Substitutions in a minibinder against a zinc ribbon NADH pyrophosphatase domain-containing protein

Our target is a zinc ribbon NADH pyrophosphatase domain-containing protein from Gemmatimonadota, or possibly one domain of it.

Target sequence: MTNRTPRQWGRLKRAGGHGLRRGAWYPVLDESQQDVVTLDVNRQSVAVDRSIIELTSDKPHKWSVVRWSHREDEAKLAAQANLGPTYGVCPNCRGRANLNATDTQRKCQVCELLFEIDWGSSC

Starting binder sequence: NEELELRRRLNKIMRKILLRIYQRLKRRKDRVERRARRLGLNTPAVRRRLRRIQRMMAMTINMIMDLIENPPQ

In silico complex, binder last:
């Protein structure tokens, strides 16, 4: 049974698609099955393999740091949109933003909330 | 597969359209900033306009990156 106040959140352990944004935390709707986790992805239930999802019981409050390698064509496109191979994902609205390596905090351009940066992320 | 190839082609076209939109928003932001600096206008209205443009740019980036991260199949 779904709870209006989520007790857990899930994030992709690595690049894997499934309609999920890398680095984004999503509320968990159901984890009663051993091999499957159901996430709330933009008000839709999305069932994914539990093995590809990192779970936390602490409400997300820090930027995820994504460090990804792109194919050459993808890197060109990301660079044209001014997004580097390392970027942050907002814990509140899941918006992406460039991060300066020396910053410990960043204000989200979309939701305008200030969060610390989790430089220890393995996204 | 003809369906998959169509989805991939549409993905590529959408990326180009979104990049064009991003570049137009960036040019508009730069013009607003230059004019405000030249005229010494640091008003709440100018700041609101710049924040709105920046938000639209961020949303456009997110759409581009989603297309890159979640390609057809």
């Amino acid at each position: 049974m779904t709870n209006r106040t989520p007790r857990q959140w899930g994030r992709l352990k690595r690049a894997g698609g499934h309609g999920l944004r890398r680095g984004a935390w999503y509320p968990v709707l159901d984890e009663s099955q051993q091999d499957v986790v159901t996430l709330d992805v933009n008000r839709q239930s999305v069932a994914v393999d539990r093995s590809i999802i990192e779970l936390t019981s602490d409400k997300p409050h820090k930027w995820s740091v994504v460090r990804w390698s792109h194919r050459e064509d993808e890197a060109k496109l990301a660079a044209q949109a001014n997004l580097g191979p390392t970027y942050g994902v907002c814990p509140n609205c899941r918006g992406r933003a460039n991060l300066n390596a020396t910053d410990t905090q960043r204000k989200c351009q979309v939701c305008e909330l200030l969060f610390e940066i989790d430089w220890g992320s393995s996204c | 597969n003809e369906e998959l190839e169509l989805r991939r082609r549409l993905n590529k076209i959408m990326r180009k359209i979104l990049l064009r939109i991003y570049q137009r928003l960036k040019r508009r932001k730069d013009r607003v900033e230059r004019r405000a600096r030249r005229l010494g206008l640091n008003t709440p209205a100018v700041r609101r306009r710049l924040r709105r443009i920046q938000r639209m740019m961020a949303m456009t980036i997110n759409m581009i990156m989603d297309l890159i991260e979640n390609p057809p199949q």

Every structure and binding effect here comes from computation, and none has been measured.

Step 1. We begin with Pro71→Glu, in the binder's C-terminal loop, and get a poorer predicted binder than the starting design. Neither proline nor glutamate holds a steady contact with the target. Elsewhere, binder Arg15 gains a salt bridge to target Asp73, so the contacts do not explain the decline. The starting design remains the reference, meaning the best design so far, on which the next substitution is made.

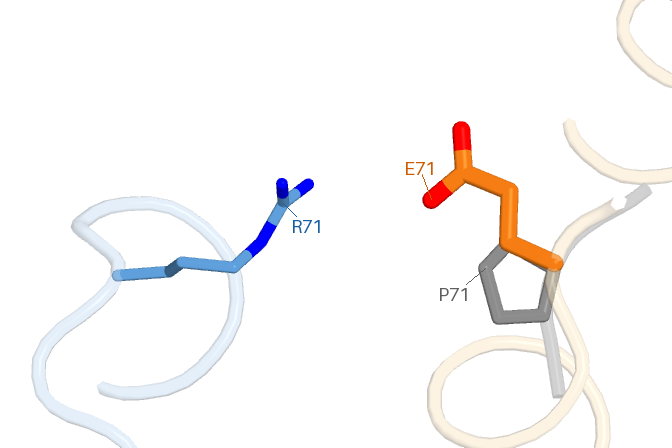
Pro71→Glu beside target Arg71, with the old side chain in gray, the new one in orange and the target in blue. In every panel, a dashed line is a polar contact in that particular model; the discussion ignores those that don't recur across predictions.

Step 2. Arg28→Leu, in the binder's first helix, leaves predicted binding about the same. A charged side chain becomes a hydrophobic one, but neither engages the target, which probably explains the indifference. Binder Ile61 picks up a contact with target Ala81 to no evident benefit, and we keep the reference.

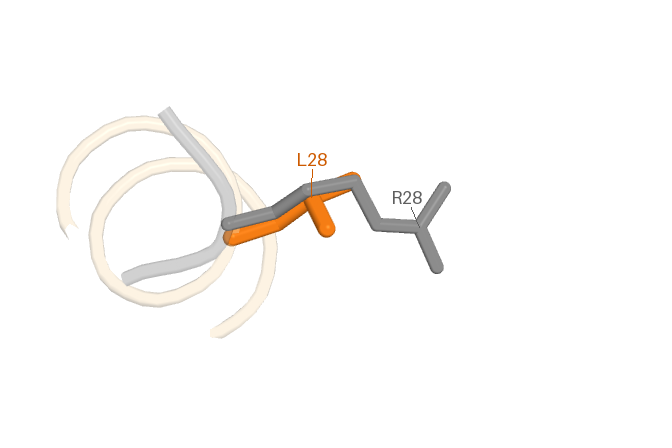
Arg28→Leu, with no target residue near enough to draw.

Step 3. In the second helix, Ile61→Phe and Asn62→Ser together give a comparable predicted binder. Isoleucine only grazes target Ala81 and Leu83, whereas the larger phenylalanine lies against target Trp68, Leu83, Tyr87 and Arg96, and binder Met65 loses Leu83. Serine still hydrogen-bonds to target Arg96, but gives up asparagine's bond to that residue's backbone and its contact with target Arg21. Gains and losses may cancel, and neither substitution is kept.

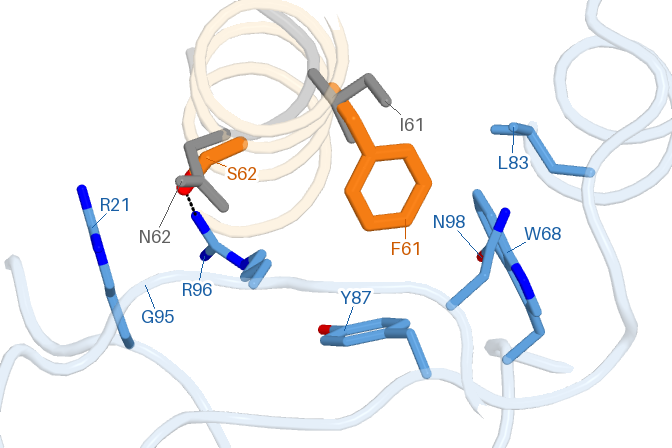
Ile61→Phe and Asn62→Ser among target residues including Arg21, Trp68, Leu83, Tyr87 and Arg96.

Step 4. Leu19→Lys, in the first helix, makes a better predicted binder. Leucine rests against target Gln80, while lysine hardly reaches it. Elsewhere, binder Ile61 and Ile64 gain contact with target Ala81, and binder Met65 with target Ala78, as binder Tyr22 and Ile68 leave target Ala81 and Glu74, respectively. Lysine is comfortable in water, so it may let the second helix settle more closely against the target. This design becomes the reference.

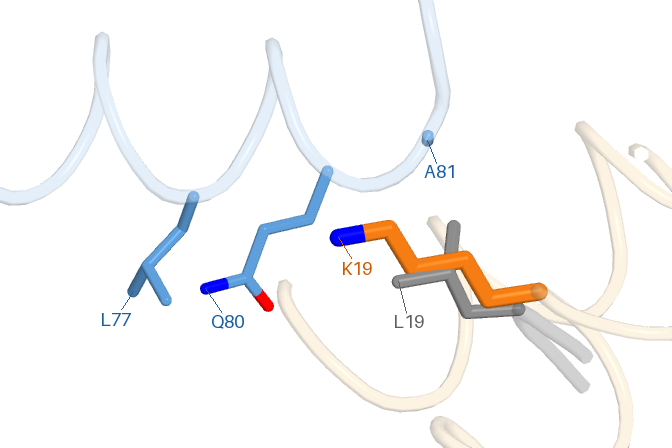
Leu19→Lys near target Leu77, Gln80 and Ala81.

Step 5. With Gln23→Asn in the first helix and Gln54→Ser in the second, predicted binding is essentially unchanged. In the current reference, Gln23 has no lasting target contact, and asparagine finds none either. At position 54, glutamine and serine alike just brush target Gln109. Shortening these polar side chains seems to cost little because they contribute little, and the reference stands.

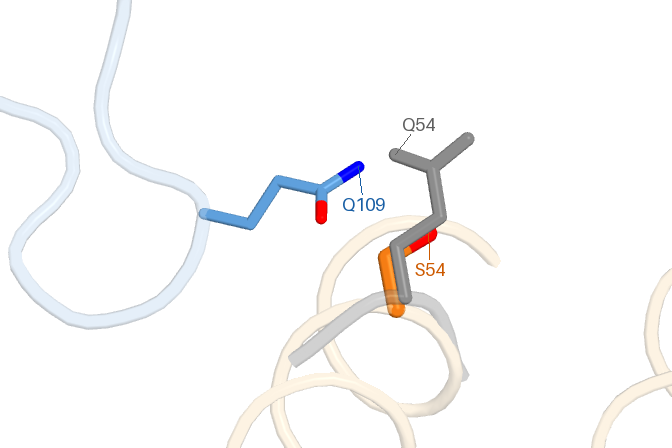
Gln54→Ser next to target Gln109.

Step 6. Glu69→Pro, at the end of the second helix, yields a far poorer predicted binder. Glutamate forms a salt bridge with target Arg96, hydrogen-bonds to target Tyr87 and the backbone of target Arg22, and leans on target Trp68. The variant cannot be placed on the target with confidence. Proline lacks the charge and may also distort the helix, either of which could account for the loss. We keep Glu69.

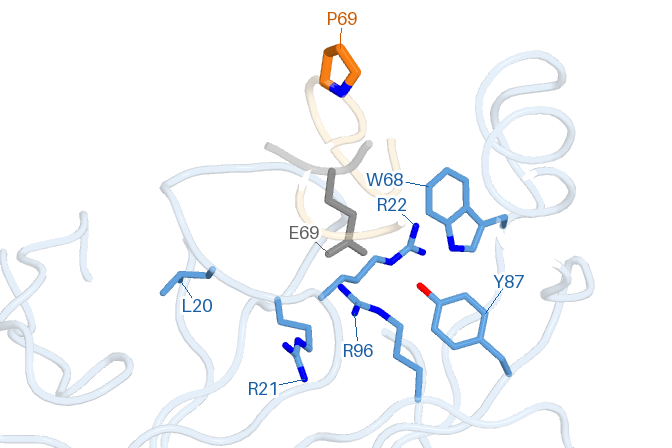
Glu69→Pro, overlaid on the reference pose, with target Arg22, Trp68, Tyr87 and Arg96 among the residues drawn.

Step 7. Next comes Asp66→Asn in the second helix, and the result is a much poorer predicted binder. Aspartate makes salt bridges with target Arg21 and Arg96. Asparagine, similar in shape but neutral, offers them only hydrogen bonds. Binder Asn62 also loses its packing against those arginines, and binder Ile61 leaves target Ala81. Since size barely changes, we can infer that the negative charge matters, and Asp66 stays.

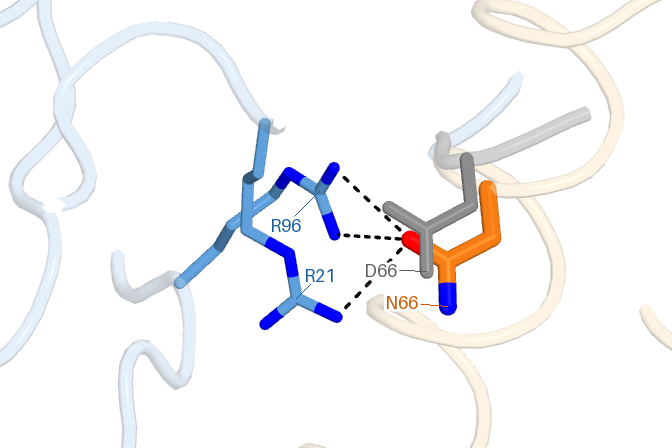
Asp66→Asn facing target Arg21 and Arg96.

Step 8. At the same position, Asp66→Ala also gives a far poorer predicted binder than the reference. No reliable bound arrangement emerges, so we cannot read the new contacts. A methyl group offers neither charge nor hydrogen bonds to target Arg21 and Arg96, and the outcome fits the idea that they need an acidic partner. The substitution is dropped.

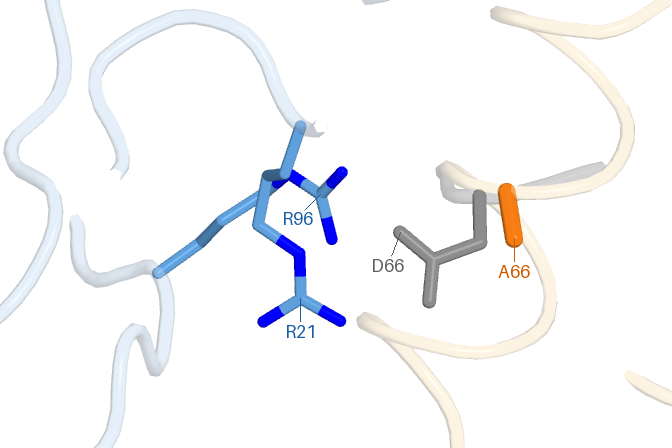
Asp66→Ala with target Arg21 and Arg96.

Step 9. Changing neighbours in the second helix, Met65→Gln and Asp66→Leu, produces a much poorer predicted binder. In the reference, methionine nestles among target Trp68, Ala78, Ala81, Leu83 and Arg96, while the variant's placement is uncertain. The pair would put a polar group on a largely hydrophobic patch and a hydrophobic group beside arginines. Losing Asp66 could be enough by itself, so we cannot judge Gln65 separately. Neither is carried forward.

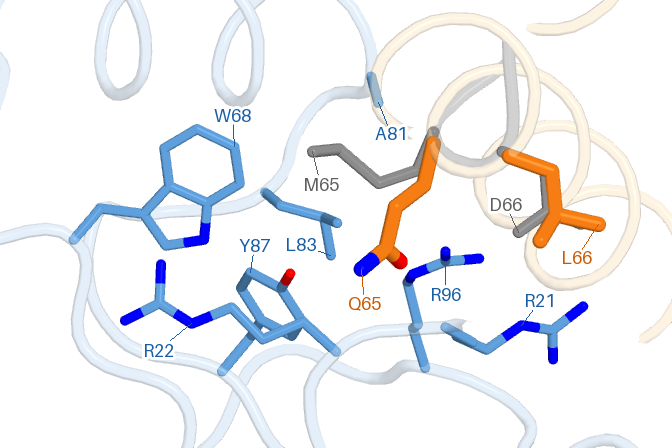
Met65→Gln and Asp66→Leu, overlaid on the reference pose, near target Arg21, Trp68, Ala81, Leu83 and Arg96.

Step 10. Asn62→Leu, a helical turn before Asp66, makes the design a far poorer predicted binder. Asparagine fits against target Arg21, Gly95 and Arg96 and hydrogen-bonds to both the side chain and backbone of that last residue. The variant has no trustworthy position on the target. Leucine's side chain cannot form hydrogen bonds, which likely makes it a poor match for this polar site. The reference keeps Asn62.

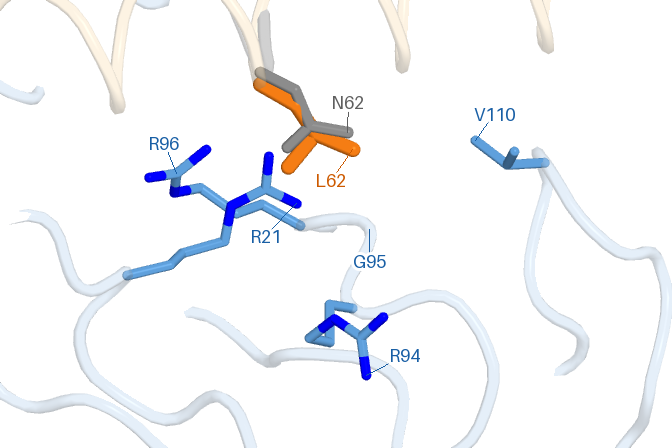
Asn62→Leu, overlaid on the reference pose, with target Arg21, Arg94, Gly95, Arg96 and Val110.

Step 11. Ile61→Val and Glu69→Asp shorten side chains in the second helix, and predicted binding holds about level. Valine preserves the contacts with target Ala81 and Leu83. Aspartate keeps the salt bridge to target Arg96 but lets go of target Arg22, Trp68 and Tyr87, while binder Met65 loses target Ala78. This suggests that the salt bridge is the most valuable contact at position 69. The reference is unchanged.

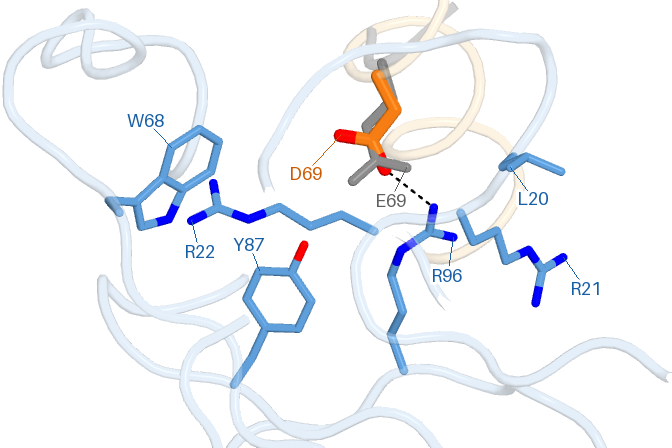
Glu69→Asp amid target Leu20, Arg21, Arg22, Trp68, Tyr87 and Arg96.

Step 12. Pairing Lys19→Val in the first helix with Arg55→Tyr in the second gives a poorer predicted binder. Valine restores packing against target Gln80, and tyrosine, like arginine, sits on target Val110. Binder Tyr22 returns to target Ala81, adding a hydrogen bond to its backbone, and binder Ile68 returns to target Glu74. Binder Ile64 and Met65 both leave Ala81. This partial reversal of step 4 may explain the decline, though either substitution could be responsible. Both are discarded.

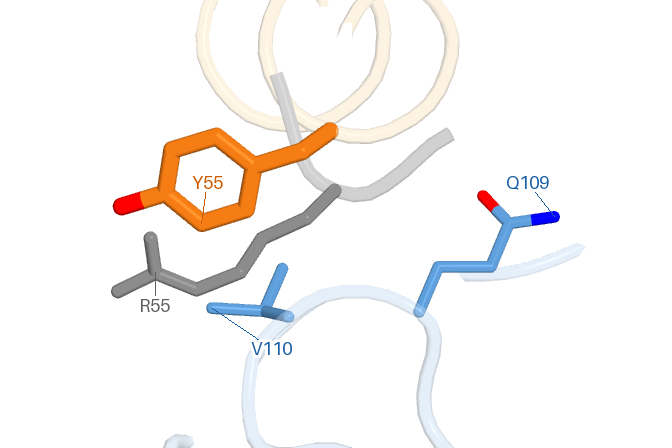
Arg55→Tyr beside target Gln109 and Val110.

Step 13. Pairing Gln54→Asn with Ile64→Thr, both in the second helix, gives a better predicted binder. Asparagine settles against target Gln109, which glutamine only skims. Threonine keeps isoleucine's contact with target Ala81 using a smaller, more polar side chain. Meanwhile binder Ile61 loses Ala81, and binder Glu69 loses its hydrogen bond to target Tyr87. These mixed changes do not clearly explain the gain, and neither substitution can take sole credit. Both enter the reference, alongside Lys19.

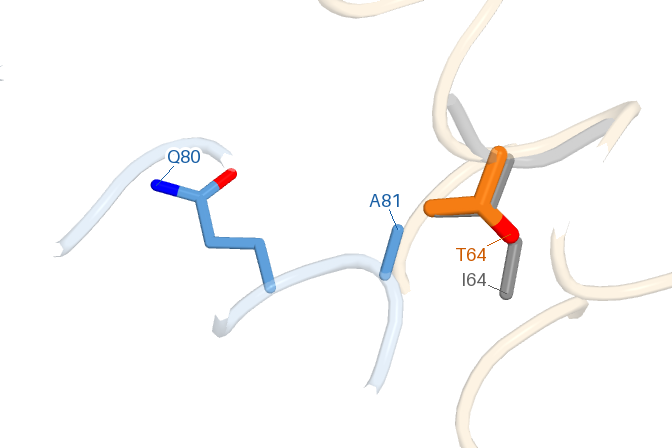
Ile64→Thr near target Gln80 and Ala81.

Step 14. Just past the second helix, Asn70→Ala leaves us with a poorer predicted binder. Asparagine lies along a target loop, touching Gly17 and Gly19 and hydrogen-bonding to the backbone of His18, Gly19 and Leu20. Alanine maintains none of this, and binder Asn62 also loses contact with target Arg21. Glycine leaves a loop's backbone accessible, which probably suits an amide that can both donate and accept hydrogen bonds. Asn70 stays.

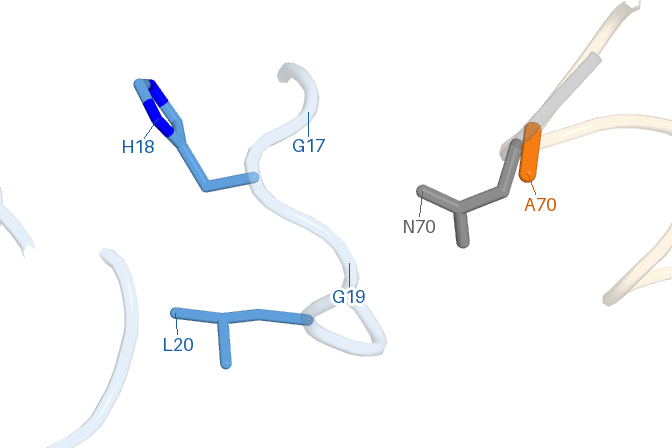
Asn70→Ala alongside target Gly17, His18, Gly19 and Leu20.

Step 15. Arg51→Lys, earlier in the second helix, makes neither a better nor a poorer predicted binder. Arginine scarcely meets target Glu112, whereas lysine lies against it and forms a salt bridge. Binder Arg55, however, loses its packing with target Val110. That loss may offset the gain, or a salt bridge at the edge of the interface may simply be worth little. We retain the reference.

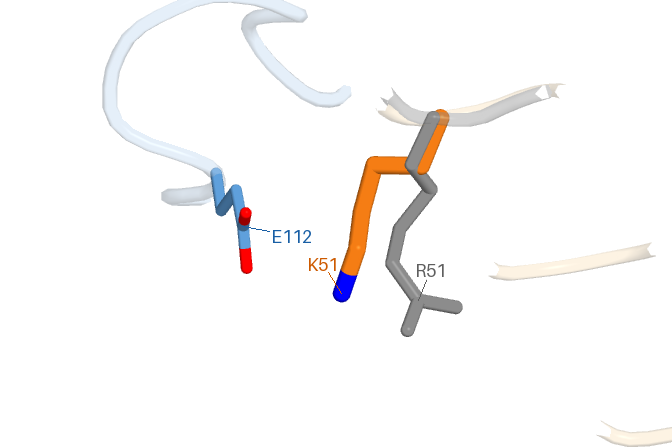
Arg51→Lys next to target Glu112.

Step 16. Now Arg51→Lys is combined with Asn62→Met, and we get a far poorer predicted binder. This time lysine sits near the like charge of target Lys107. Methionine holds none of asparagine's contacts with target Arg21, Gly95 and Arg96. Binder Met65 also loses target Trp68 and Ala78, and binder Arg55 loses target Val110. Because Lys51 alone makes little difference, the long, nonpolar Met62 is the likely cause. Neither is kept.

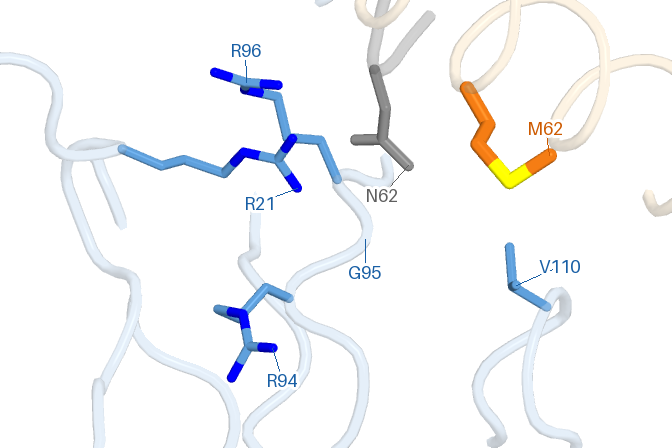
Asn62→Met with target Arg21, Arg94, Gly95, Arg96 and Val110.

Step 17. Thr64→Phe in the second helix and Asn70→Ile in the following loop result in a much poorer predicted binder. Phenylalanine reaches target Gln80 as well as Ala81. Isoleucine touches target Gly19 but lacks asparagine's hydrogen bonds to that loop, and binder Asn54 leaves target Gln109. Losing those bonds plausibly contributes, as in step 14, but the bulky Phe64 may share the blame. The reference stays as it is.

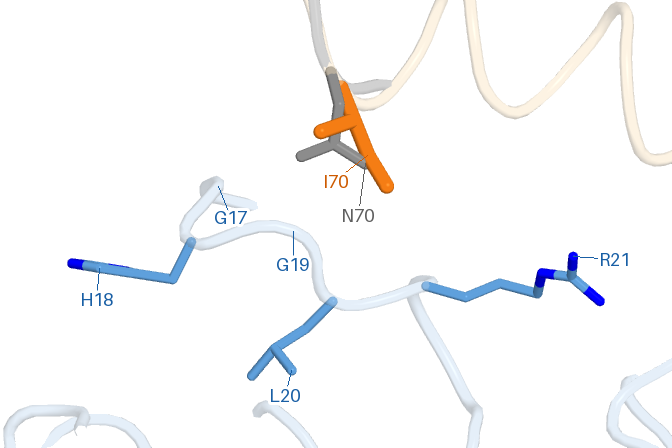
Asn70→Ile beside target Gly17, His18, Gly19, Leu20 and Arg21.

Step 18. After Asn54→Asp and Ile68→Leu, both in the second helix, the design is an equally good predicted binder, or nearly so. Aspartate meets target Gln109 as asparagine does, and leucine takes over isoleucine's contacts with target Leu77 and Gln80. Binder Met65 gains a contact with Leu77 too. Each substitution roughly preserves size, which may be why so little changes. We do not adopt them.

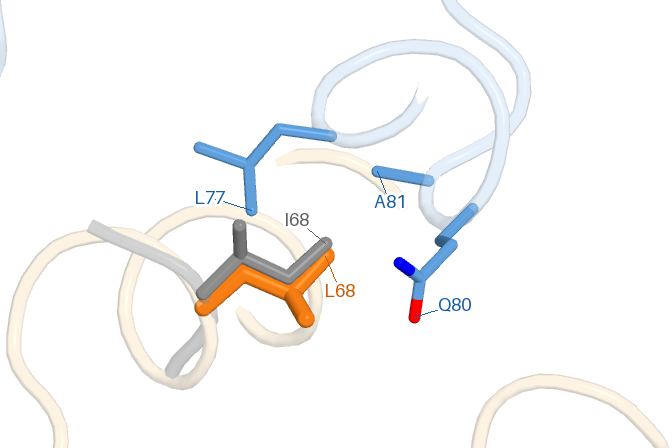
Ile68→Leu near target Leu77, Gln80 and Ala81.

Step 19. Asn54→Thr, on its own, makes no appreciable difference to predicted binding. Threonine rests against target Gln109 just as asparagine does, so this part of the second helix seems to accept more than one small polar side chain. The reference keeps Asn54.

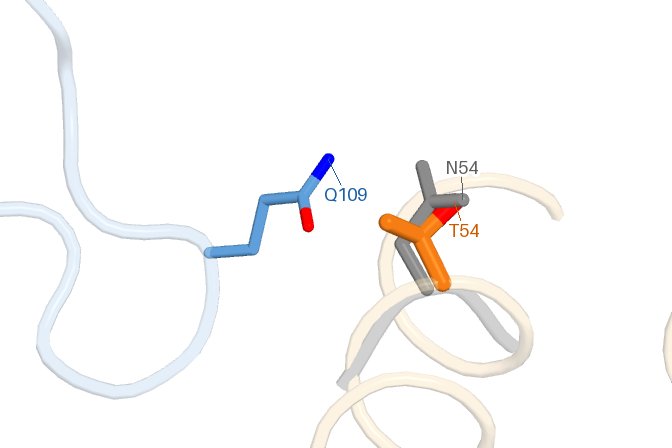
Asn54→Thr beside target Gln109.

The best design overall is the reference from step 13, which carries Leu19→Lys, Gln54→Asn and Ile64→Thr. It is a far better predicted binder than the starting design, and its interface is modelled with confidence.

Final binder sequence: NEELELRRRLNKIMRKILKRIYQRLKRRKDRVERRARRLGLNTPAVRRRLRRINRMMAMTINMTMDLIENPPQ

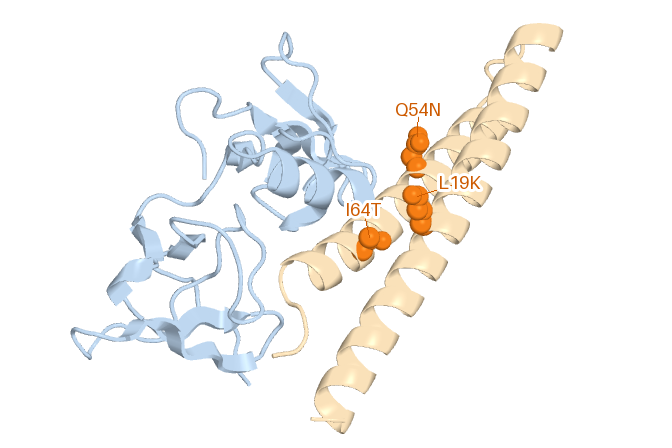
The whole final complex, with the target in pale blue, the binder in pale orange and the side chains that differ from the start as orange spheres.

So what does this target want from a binder? The predictions favor an interface carried by the later part of the second helix and the loop after it, centred on target Arg21 and Arg96. They favor aspartate at binder position 66, where even asparagine is very costly, and an acid at 69, where aspartate can apparently stand in for glutamate. Position 62 suits a compact hydrogen-bonding side chain, namely asparagine, with serine tolerated at least alongside Phe61. At 70, asparagine is favored for its bonds to the backbone of the target's loop around Gly19.

Next to this polar core, the favored design places hydrophobic Ile61, Met65 and Ile68 over the patch formed by target Trp68, Leu77, Ala78, Ala81 and Leu83, although none of these binder positions is tested alone. Lysine is preferred to leucine at binder position 19, and Asn54 and Thr64 are favored as a pair, with some latitude at 54. The predictions argue against neutralizing position 66, putting proline at 69 or glutamate at 71, and replacing the asparagines at 62 or 70 with nonpolar side chains. Extra contacts alone do not guarantee a better predicted binder, so the charged and hydrogen-bonded core is the part to preserve first.